A glutamate sits at one end of a helix on the iron-containing superoxide dismutase, with histidines close by and a glycine-containing loop alongside. A binder settling here has to answer a negative charge, several polar rings and a stretch of exposed backbone all at once. The binder is a nanobody, a single antibody domain that touches its target mainly through three loops, CDR1 to CDR3.

The target, superoxide dismutase [Fe]: MSFQLPQLPYAYNALEPHISKETLEFHHDKHHATYVNKLNGLVKGTEQEHKTLEELIKQKPTQAIYNNAAQAWNHAFYWKCMCGCGVKPSEQLIAKLTAAFGGLEEFKKKFTEKAVGHFGSGWCWLVEHDGKLEIIDTHDAVNPMTNGMKPLLTCDVWEHAYYIDTRNNRAAYLEHWWNVVNWKFVEEQL

The starting nanobody: QVQLQESGGGLVQAGGSLRLSCAASGSVYRIYDADWDRQAPGKQRELVATIVSNGEKVYADSVKGRFTISRDNAKNTVYLQMNSLKPEDTAVYYCNADIRRGPDSGFLYWGQGTQVTVSS

The predicted pose of the binder on its target:
């Protein structure tokens, strides 16, 4: 059995003008694909070959397996967190974000500050932990499920996510990214 | 811009040795995780060896005890020492690596490949 690179949930140009077709071609077809291929090579012929990505992340059999399983999972989740569909958050989602963070715009501000301020490559997350919504960042491949947190939304802040479009300007990338967040998917994760 | 270039391939008799190099050029701060893969004609690409940023090394079963991966960040180079070569090791060998252009950057880079041919 082997892990598969999932298809993007939309056309390669569906997130323009916010995230370019070229960025998605490299990000999905090269970066995400490489993590999947590395994972398959690492688990081939071992008992790990028959486990799910979530099991590999939670069990962390080796650092090499963890890094590639987590990045495979993180990227698959990241694609679902976006759409070119223009959906808005529901009143129910806004109420939850308001209770936790002070409002939709205050949530976006806090999330953006965490994502832009993350030192180095990593991810910024909205998670549920012990019934509470939290904004966290993780370094490199680290995935919050390792610590019992439930991912609701993620933004990739590795340079490969934005360098083609905005170069070193992570803040500009975040401004664009908010326009393509799939709020329906976020609500479905609640 | 960072580029990876493999070298050291060639023709060798069974039982012989080769050392492959994967040199990173351009604005290189550090090489983190790196892999060697290979692809024989008509076969799928397969992982040969990996080295993690923390120094952990992993090898495919078919090469354990014969191949050694290493990384020298002073020379911005990843190596694959291949000993006790067999005709089944004939393939194009590719490197790829997570190369950091600064403390806060992260990209994967891929080389173009180098041919290894092991004659019986």
């Amino acid at each position: 059995m082997s892990f598969q690179l999932p298809q993007l949930p939309y056309a390669y140009n569906a997130l323009e003008p916010h995230i370019s077709k070229e960025t998605l071609e490299f990000h999905h077809d090269k970066h995400h694909a490489t993590y999947v291929n590395k994972l398959n090579g690492l688990v081939k012929g071992t008992e790990q070959e028959h486990k799910t990505l979530e099991e590999l992340i939670k069990q962390k059999p080796t650092q090499a397996i963890y890094n590639n399983a987590a990045q495979a999972w993180n990227h698959a989740f990241y694609w679902k967190c976006m759409c070119g569909c223009g959906v808005k958050p529901s009143e129910q989602l806004i109420a939850k974000l308001t209770a936790a963070f002070g409002g939709l715009e205050e949530f976006k501000k806090k999330f953006t500050e965490k994502a832009v301020g993350h030192f180095g490559s990593g991810w910024c997350w909205l998670v549920e932990h012990d019934g509470k919504l939290e904004i966290i960042d993780t370094h490199d491949a680290v995935n919050p499920m390792t610590n019992g947190m439930k991912p609701l939304l993620t933004c990739d802040v590795w340079e490969h996510a934005y360098y083609i479009d905005t170069r070193n300007n992570r803040a500009a990338y975040l401004e664009h990214w908010w326009n393509v967040v799939n709020w329906k998917f976020v609500e479905e994760q609640l | 811009q960072v580029q990876l270039q493999e070298s050291g391939g060639g023709l060798v008799q069974a039982g012989g040795s080769l050392r492959l190099s994967c040199a990173a050029s351009g604005s290189v701060y550090r090489i983190y995780d790196a892999d060697w893969d290979r692809q024989a004609p008509g076969k799928q690409r397969e992982l040969v060896a990996t080295i993690v940023s923390n120094g952990e090394k992993v090898y495919a079963d078919s090469v354990k005890g014969r191949f050694t991966i290493s990384r020298d960040n002073a020379k911005n180079t990843v190596y694959l020492q291949m000993n006790s070569l067999k005709p089944e090791d004939t393939a194009v060998y590719y490197c790829n690596a997570d190369i950091r252009r600064g403390p806060d950057s992260g990209f994967l880079y891929w080389g173009q490949g180098t041919q290894v041919t092991v004659s019986s």

Residues are numbered sequentially along each chain as shown. The glutamate is the target's Glu159, beside His160 on the same helix; the loop includes Phe119, Gly120 and Ser121. In the starting model, the binder's CDR3 covers this region, while CDR1 and CDR2 reach helices around the target's Lys38, Leu42 and Ala64. The structures and the binding effects described here are all computed, and no experiment has yet tested them.

## Phe107→Thr

Phe107 lies in the binder's CDR3, where its ring packs against the target's His31, Glu159, His160 and Tyr163. The substitution exchanges it for a small, polar threonine.

Following Phe107→Thr, the target is predicted to be bound far better than by the starting design. This variant becomes the best design so far. Thr107 still packs on His31, Glu159 and His160, and adds a hydrogen bond to His160, while contact with Tyr163 is lost. Probably a small polar side chain suits this histidine-rich patch better than a greasy ring.

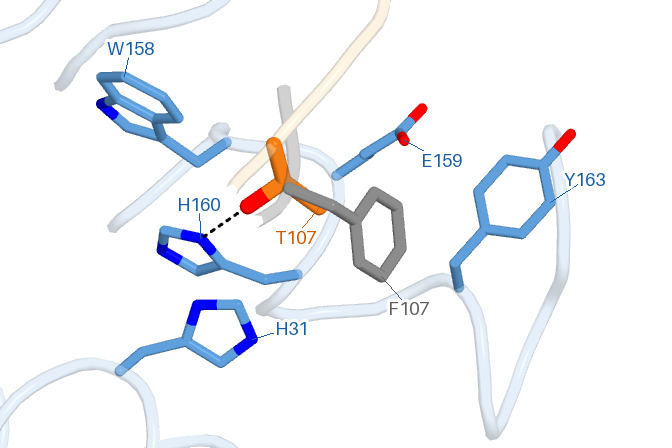
Close-up of Phe107→Thr, with the old side chain in gray, the new one in orange and the target's His31, Trp158, Glu159, His160 and Tyr163 in blue. Here and below, any dashes link polar atoms that lie close in one sampled model; a bond that most other predictions lack is treated as absent in the text.

## Ser105→Tyr

Ser105, also in CDR3, makes only marginal contact with the target's Glu159. Tyrosine brings a large aromatic ring with a polar tip.

With Ser105→Tyr, the binder's predicted affinity for the target falls, so the substitution is dropped. Tyr105 does pack on Gly120 and Glu159, but its neighbors shift: the backbone of the binder's Gly106 bonds to Ser121 instead of Glu159, and Thr107 no longer packs on Glu159. The contacts alone do not explain the loss; perhaps the gain in surface fails to repay the rearrangement.

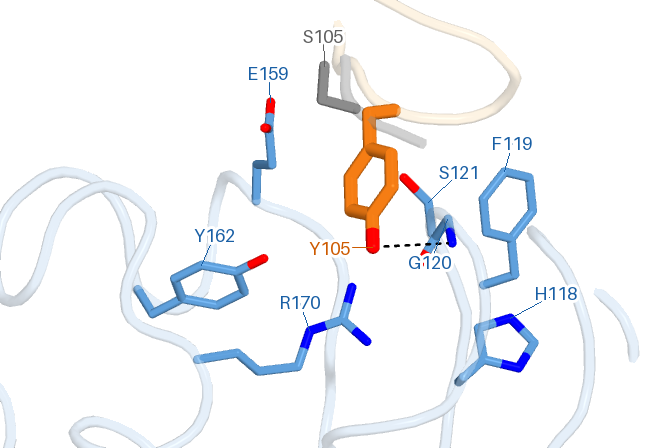
Close-up of Ser105→Tyr near the target's His118, Phe119, Gly120, Ser121, Glu159, Tyr162 and Arg170.

## Arg101→Gln

The binder's Arg101, in CDR3, forms a salt bridge with the target's Glu159. Glutamine is polar but carries no charge.

According to the prediction, Arg101→Gln makes the binder much worse at holding the target, and the best design so far stands. Gln101 finds no steady partner. Nearby, Pro103 loses its packing on Phe119, and both Gly106 and Thr107 lose contact with Glu159. The likely reason is that a neutral side chain cannot replace the charge pairing.

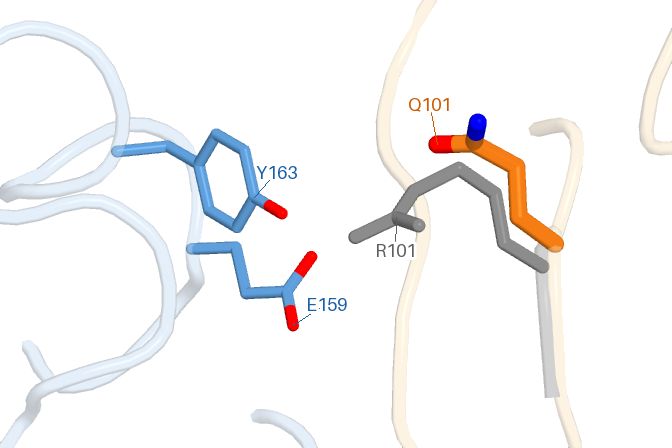
Close-up of Arg101→Gln with the target's Glu159 and Tyr163.

## Thr107→Gln

Thr107 now packs on the target's His31, Glu159 and His160 and hydrogen-bonds to His160. Glutamine keeps the polarity but is longer.

For the Thr107→Gln variant, the interface with the target is predicted to bind worse, and threonine stays. Gln107 packs only on His160, without the hydrogen bond. Other binder residues pick up contacts, including Arg101 on Tyr163 and Leu108 on His31, yet these do not make up the difference. Size seems to matter here as well as polarity.

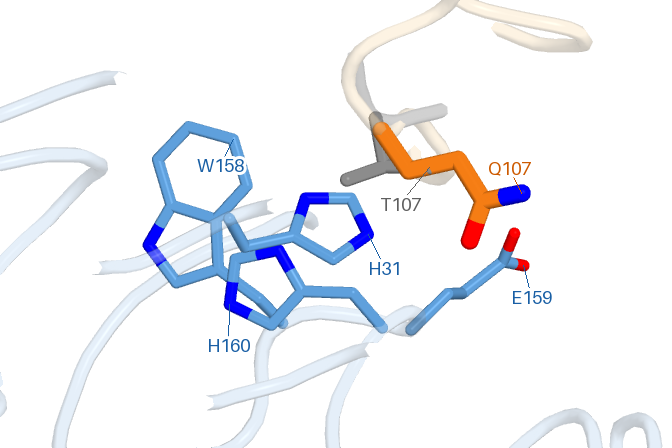
Close-up of Thr107→Gln with the target's His31, Trp158, Glu159 and His160.

## Gly102→Arg + Asp104→Arg

Two CDR3 positions change together. Gly102 has no steady contact with the target, and Asp104 packs on Phe119. Both become long and positively charged.

What Gly102→Arg + Asp104→Arg produces, where the target is concerned, is predicted to be tighter binding, and the pair is carried forward. Arg102 forms a salt bridge with Glu159. Arg104 packs on Phe119 and His139, and its side chain hydrogen-bonds to His139 and to the backbone of Phe119; its own backbone bonds to that of Ser121. Added positive charge plausibly suits the site near Glu159, but the two substitutions cannot be credited separately.

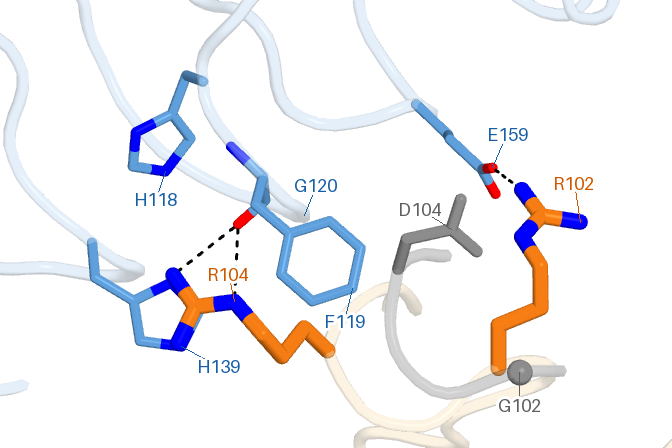
Close-up of Gly102→Arg + Asp104→Arg with the target's His118, Phe119, Gly120, His139 and Glu159.

## Arg101→Thr

Arg101 still forms its salt bridge with the target's Glu159, now with Arg102 doing the same beside it. Threonine is short and uncharged.

Arg101→Thr is predicted to be a loss for binding, so arginine is kept. Thr101 has no steady contact with the target. Most likely the missing charge is what counts, and Arg102 does not appear to cover for it.

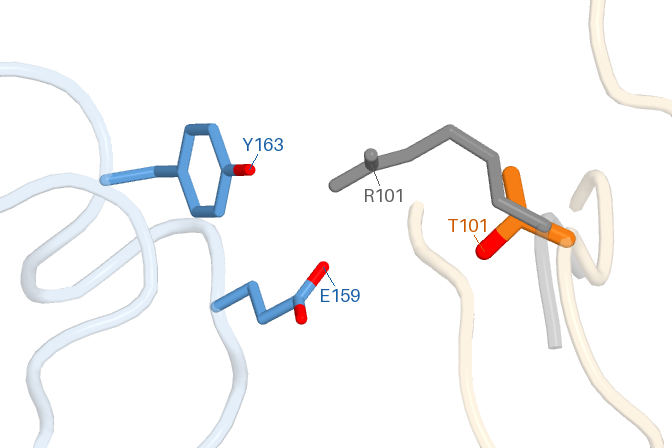
Close-up of Arg101→Thr with the target's Glu159 and Tyr163.

## Val58→Ile

Val58, in CDR2, packs on the target's Leu42. Isoleucine is equally greasy and slightly larger.

Following Val58→Ile, the target is predicted to be bound worse than by the best design so far, which remains unchanged. Ile58 still packs on Leu42, but over in CDR3 Thr107 loses both its packing and its hydrogen bond to His31. The extra bulk may be poorly accommodated, though the contacts do not show how its effect would reach Thr107.

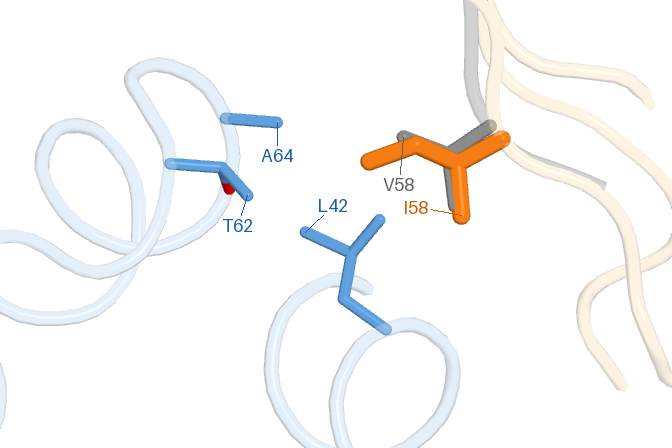
Close-up of Val58→Ile with the target's Leu42, Thr62 and Ala64.

## Glu56→Ser + Val58→Phe

Both positions are in CDR2. The side chain of Glu56 hydrogen-bonds to the backbone of the target's Ala64, and Val58 packs on Leu42. One side chain shrinks while the other becomes a large ring.

With Glu56→Ser + Val58→Phe, the predicted affinity of the binder for the target falls, and neither substitution is kept. Phe58 packs on Gly41 as well as Leu42, but Ser56 has no steady contact, and Thr107 no longer packs on His31. The shorter serine may simply fail to reach Ala64; how much each substitution costs remains unknown.

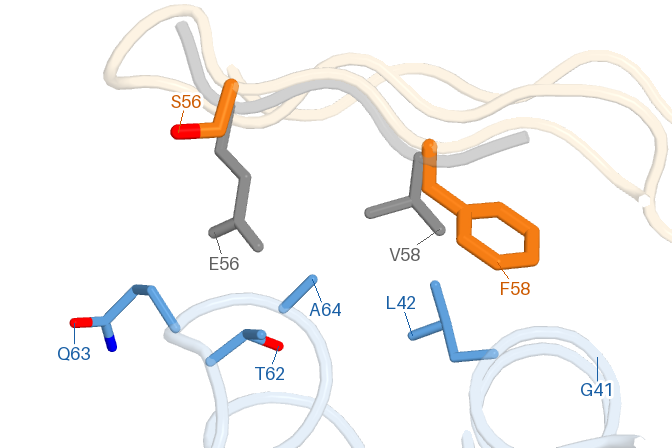
Close-up of Glu56→Ser + Val58→Phe with the target's Gly41, Leu42, Thr62, Gln63 and Ala64.

## Gly106→Asp

Gly106, in CDR3, has no side chain; its backbone hydrogen-bonds to the target's Ser121. Aspartate adds a negatively charged group.

According to the prediction, Gly106→Asp makes the binder much worse at holding the target, and glycine stays. The modeling finds no reliable placement for this variant, so its contacts cannot be read. A side chain may be too bulky where glycine had none.

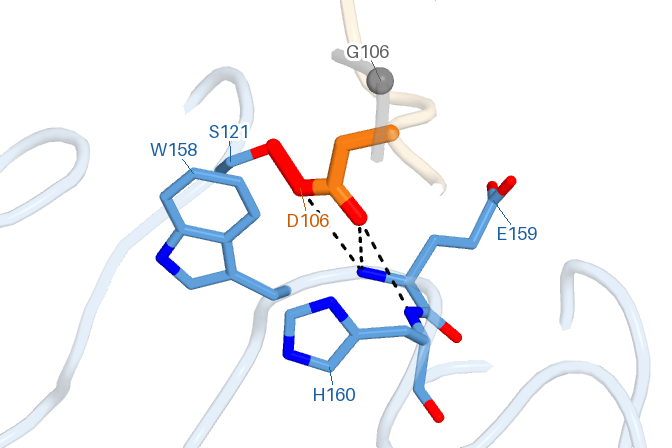
Close-up of Gly106→Asp with the target's Ser121, Trp158, Glu159 and His160.

## Arg104→Met

Arg104 packs on the target's Phe119 and His139, and its side chain hydrogen-bonds to His139 and to the backbone of Phe119. Methionine is also long and flexible, but uncharged.

For the Arg104→Met variant, the interface with the target is predicted to bind worse, so arginine remains. Met104 keeps the packing and the backbone bond to Ser121, but both side-chain hydrogen bonds disappear. Their loss is the likely cause, since methionine offers no comparable polar group.

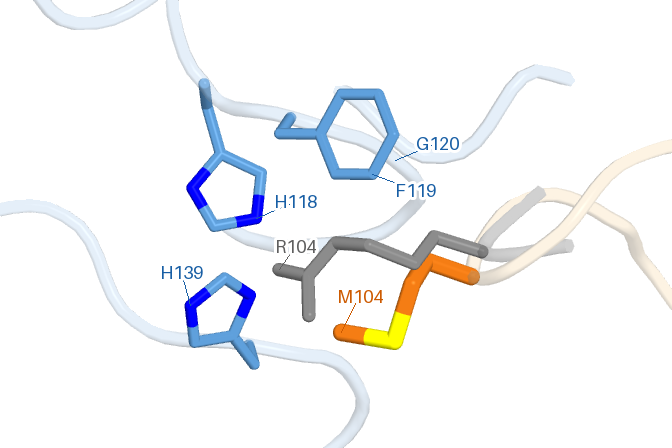
Close-up of Arg104→Met with the target's His118, Phe119, Gly120 and His139.

## Glu56→Gly

Glu56 is changed alone this time. Its side chain hydrogen-bonds to the backbone of the target's Ala64, and glycine removes that side chain altogether.

What Glu56→Gly produces, where the target is concerned, is predicted to be much weaker binding, and glutamate is retained. Gly56 has no steady contact, and Thr107 loses its packing and hydrogen bond to His31. Probably the missing side-chain bond to Ala64 accounts for at least part of the loss.

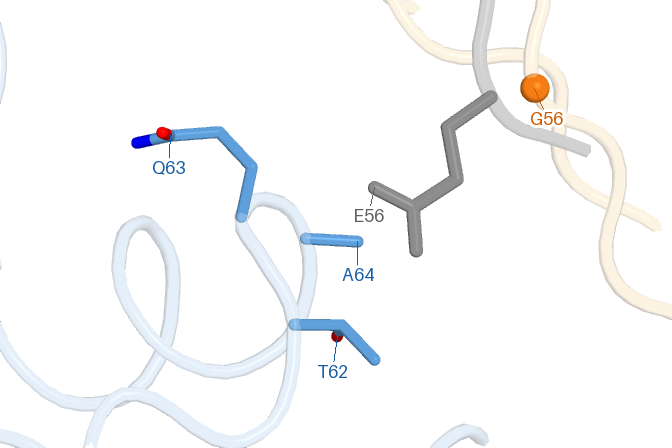
Close-up of Glu56→Gly with the target's Thr62, Gln63 and Ala64.

## Arg104→Phe

Arg104 returns, with the same packing on the target's Phe119 and His139 and the same two side-chain hydrogen bonds. Phenylalanine offers an aromatic ring instead.

Arg104→Phe is predicted to be a large loss for binding, and arginine stays in place. Phe104 keeps the packing and the backbone bond to Ser121. Ser105 gains a hydrogen bond to Glu159, but Thr107 loses its contacts with His31. As a nonpolar ring, Phe104 probably cannot replace arginine's polar contacts.

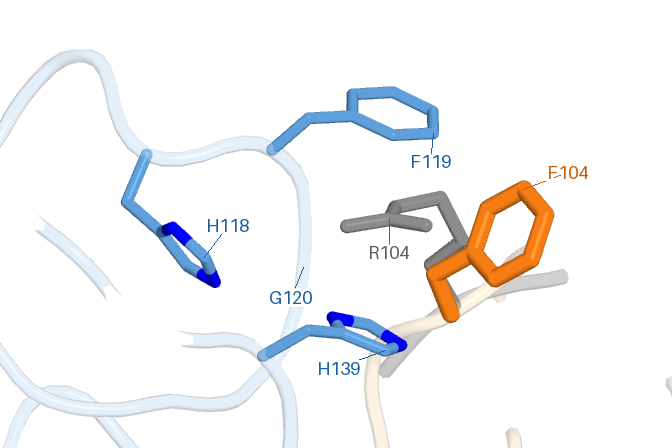
Close-up of Arg104→Phe with the target's His118, Phe119, Gly120 and His139.

## Gly106→Val

Gly106 still bonds through its backbone to the target's Ser121. Valine adds a compact, greasy, uncharged side chain.

Following Gly106→Val, the target is predicted to be bound far worse than by the best design so far, which again carries on. The model gives no trustworthy position for this variant either, so no new contacts can be described. Added bulk is a plausible cause, whatever its charge.

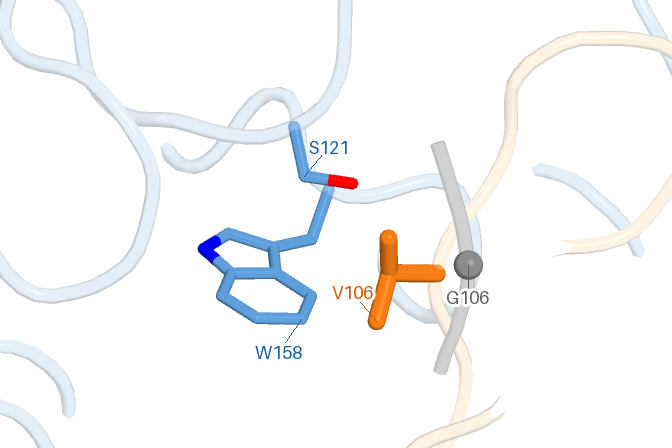
Close-up of Gly106→Val, laid onto the earlier design's pose, with the target's Ser121 and Trp158.

## Asp35→Ser

Asp35, in CDR1, packs on the target's Lys38 and forms a salt bridge with it. Serine is smaller and neutral, but still polar.

With Asp35→Ser, the predicted affinity of the binder for the target stays about where it was, and aspartate is kept. Ser35 hydrogen-bonds to Lys38, while Val52 and Glu56 gain packing on Gln63. These contacts may roughly offset the lost charge pairing.

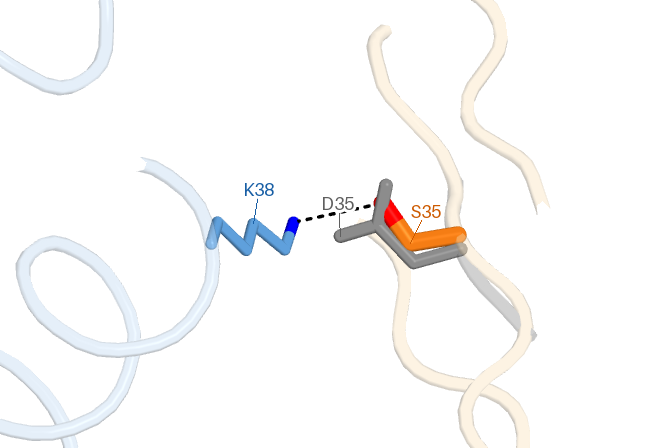
Close-up of Asp35→Ser with the target's Lys38.

## Ser105→Tyr, beside two arginines

This substitution appeared earlier, when Gly102 and Asp104 were its neighbors; now Arg102 and Arg104 are. Ser105 itself only grazes the target's Gly120, Ser121 and Glu159.

According to the prediction, Ser105→Tyr makes the binder better at holding the target, and this variant becomes the best design so far. Tyr105 packs on Phe119, Gly120 and Glu159, and its side chain hydrogen-bonds to the backbone of Gly120, a bond absent in the earlier attempt. The changed surroundings probably let the tyrosine contribute more.

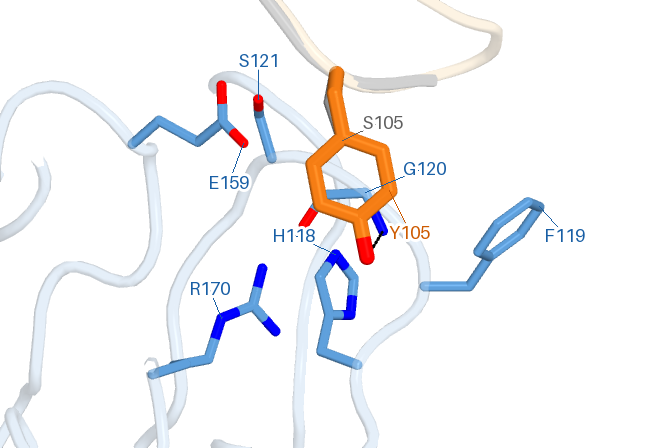
Close-up of Ser105→Tyr with the target's His118, Phe119, Gly120, Ser121, Glu159 and Arg170.

## What this target wants from a binder

The last variant is the overall best. It combines Gly102→Arg, Asp104→Arg, Ser105→Tyr and Phe107→Thr, and is predicted to bind far better than the starting design.

The final nanobody: QVQLQESGGGLVQAGGSLRLSCAASGSVYRIYDADWDRQAPGKQRELVATIVSNGEKVYADSVKGRFTISRDNAKNTVYLQMNSLKPEDTAVYYCNADIRRRPRYGTLYWGQGTQVTVSS

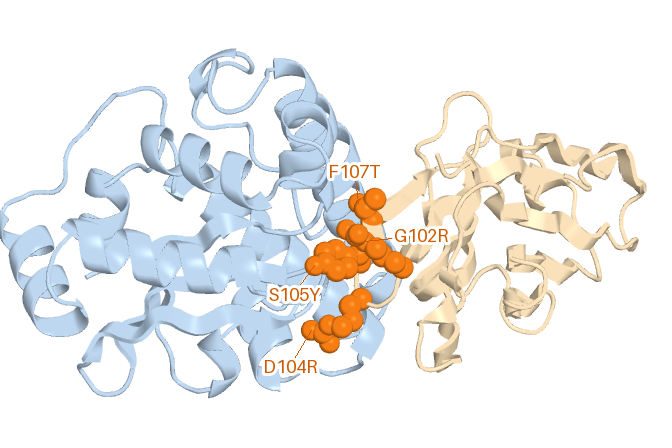
The whole final complex, with the target in pale blue, the binder in pale orange and the side chains that differ from the start as orange spheres.

The predictions favor positive charge facing the target's Glu159. Arginine at binder position 101 outperforms both glutamine and threonine. Arg102 adds a second salt bridge, but was never tested apart from Arg104. At 104, arginine is favored over methionine and phenylalanine, which keep the packing near Phe119 and His139 but lose the side-chain hydrogen bonds.

Position 107 calls for something small and polar beside His31 and His160: threonine is preferred to both phenylalanine and glutamine. Position 106 is best left as glycine, since both side chains tried there are predicted to be very costly. Tyrosine at 105 depends on its setting, helping only once both arginines are present.

In CDR2, valine at 58 is favored over isoleucine; phenylalanine was tried only alongside a change at 56. Glutamate at 56 looks worth keeping, although the final model shows no steady contact from it. Position 35 is more forgiving, with aspartate and serine predicted to be about equal opposite Lys38.

The final model also shows Arg100 paired with the target's Asp140, Leu47 packed on Gly41 and Leu42, and Trp110 against Lys30, His31 and Thr34. None of these was varied, so their importance remains an open question.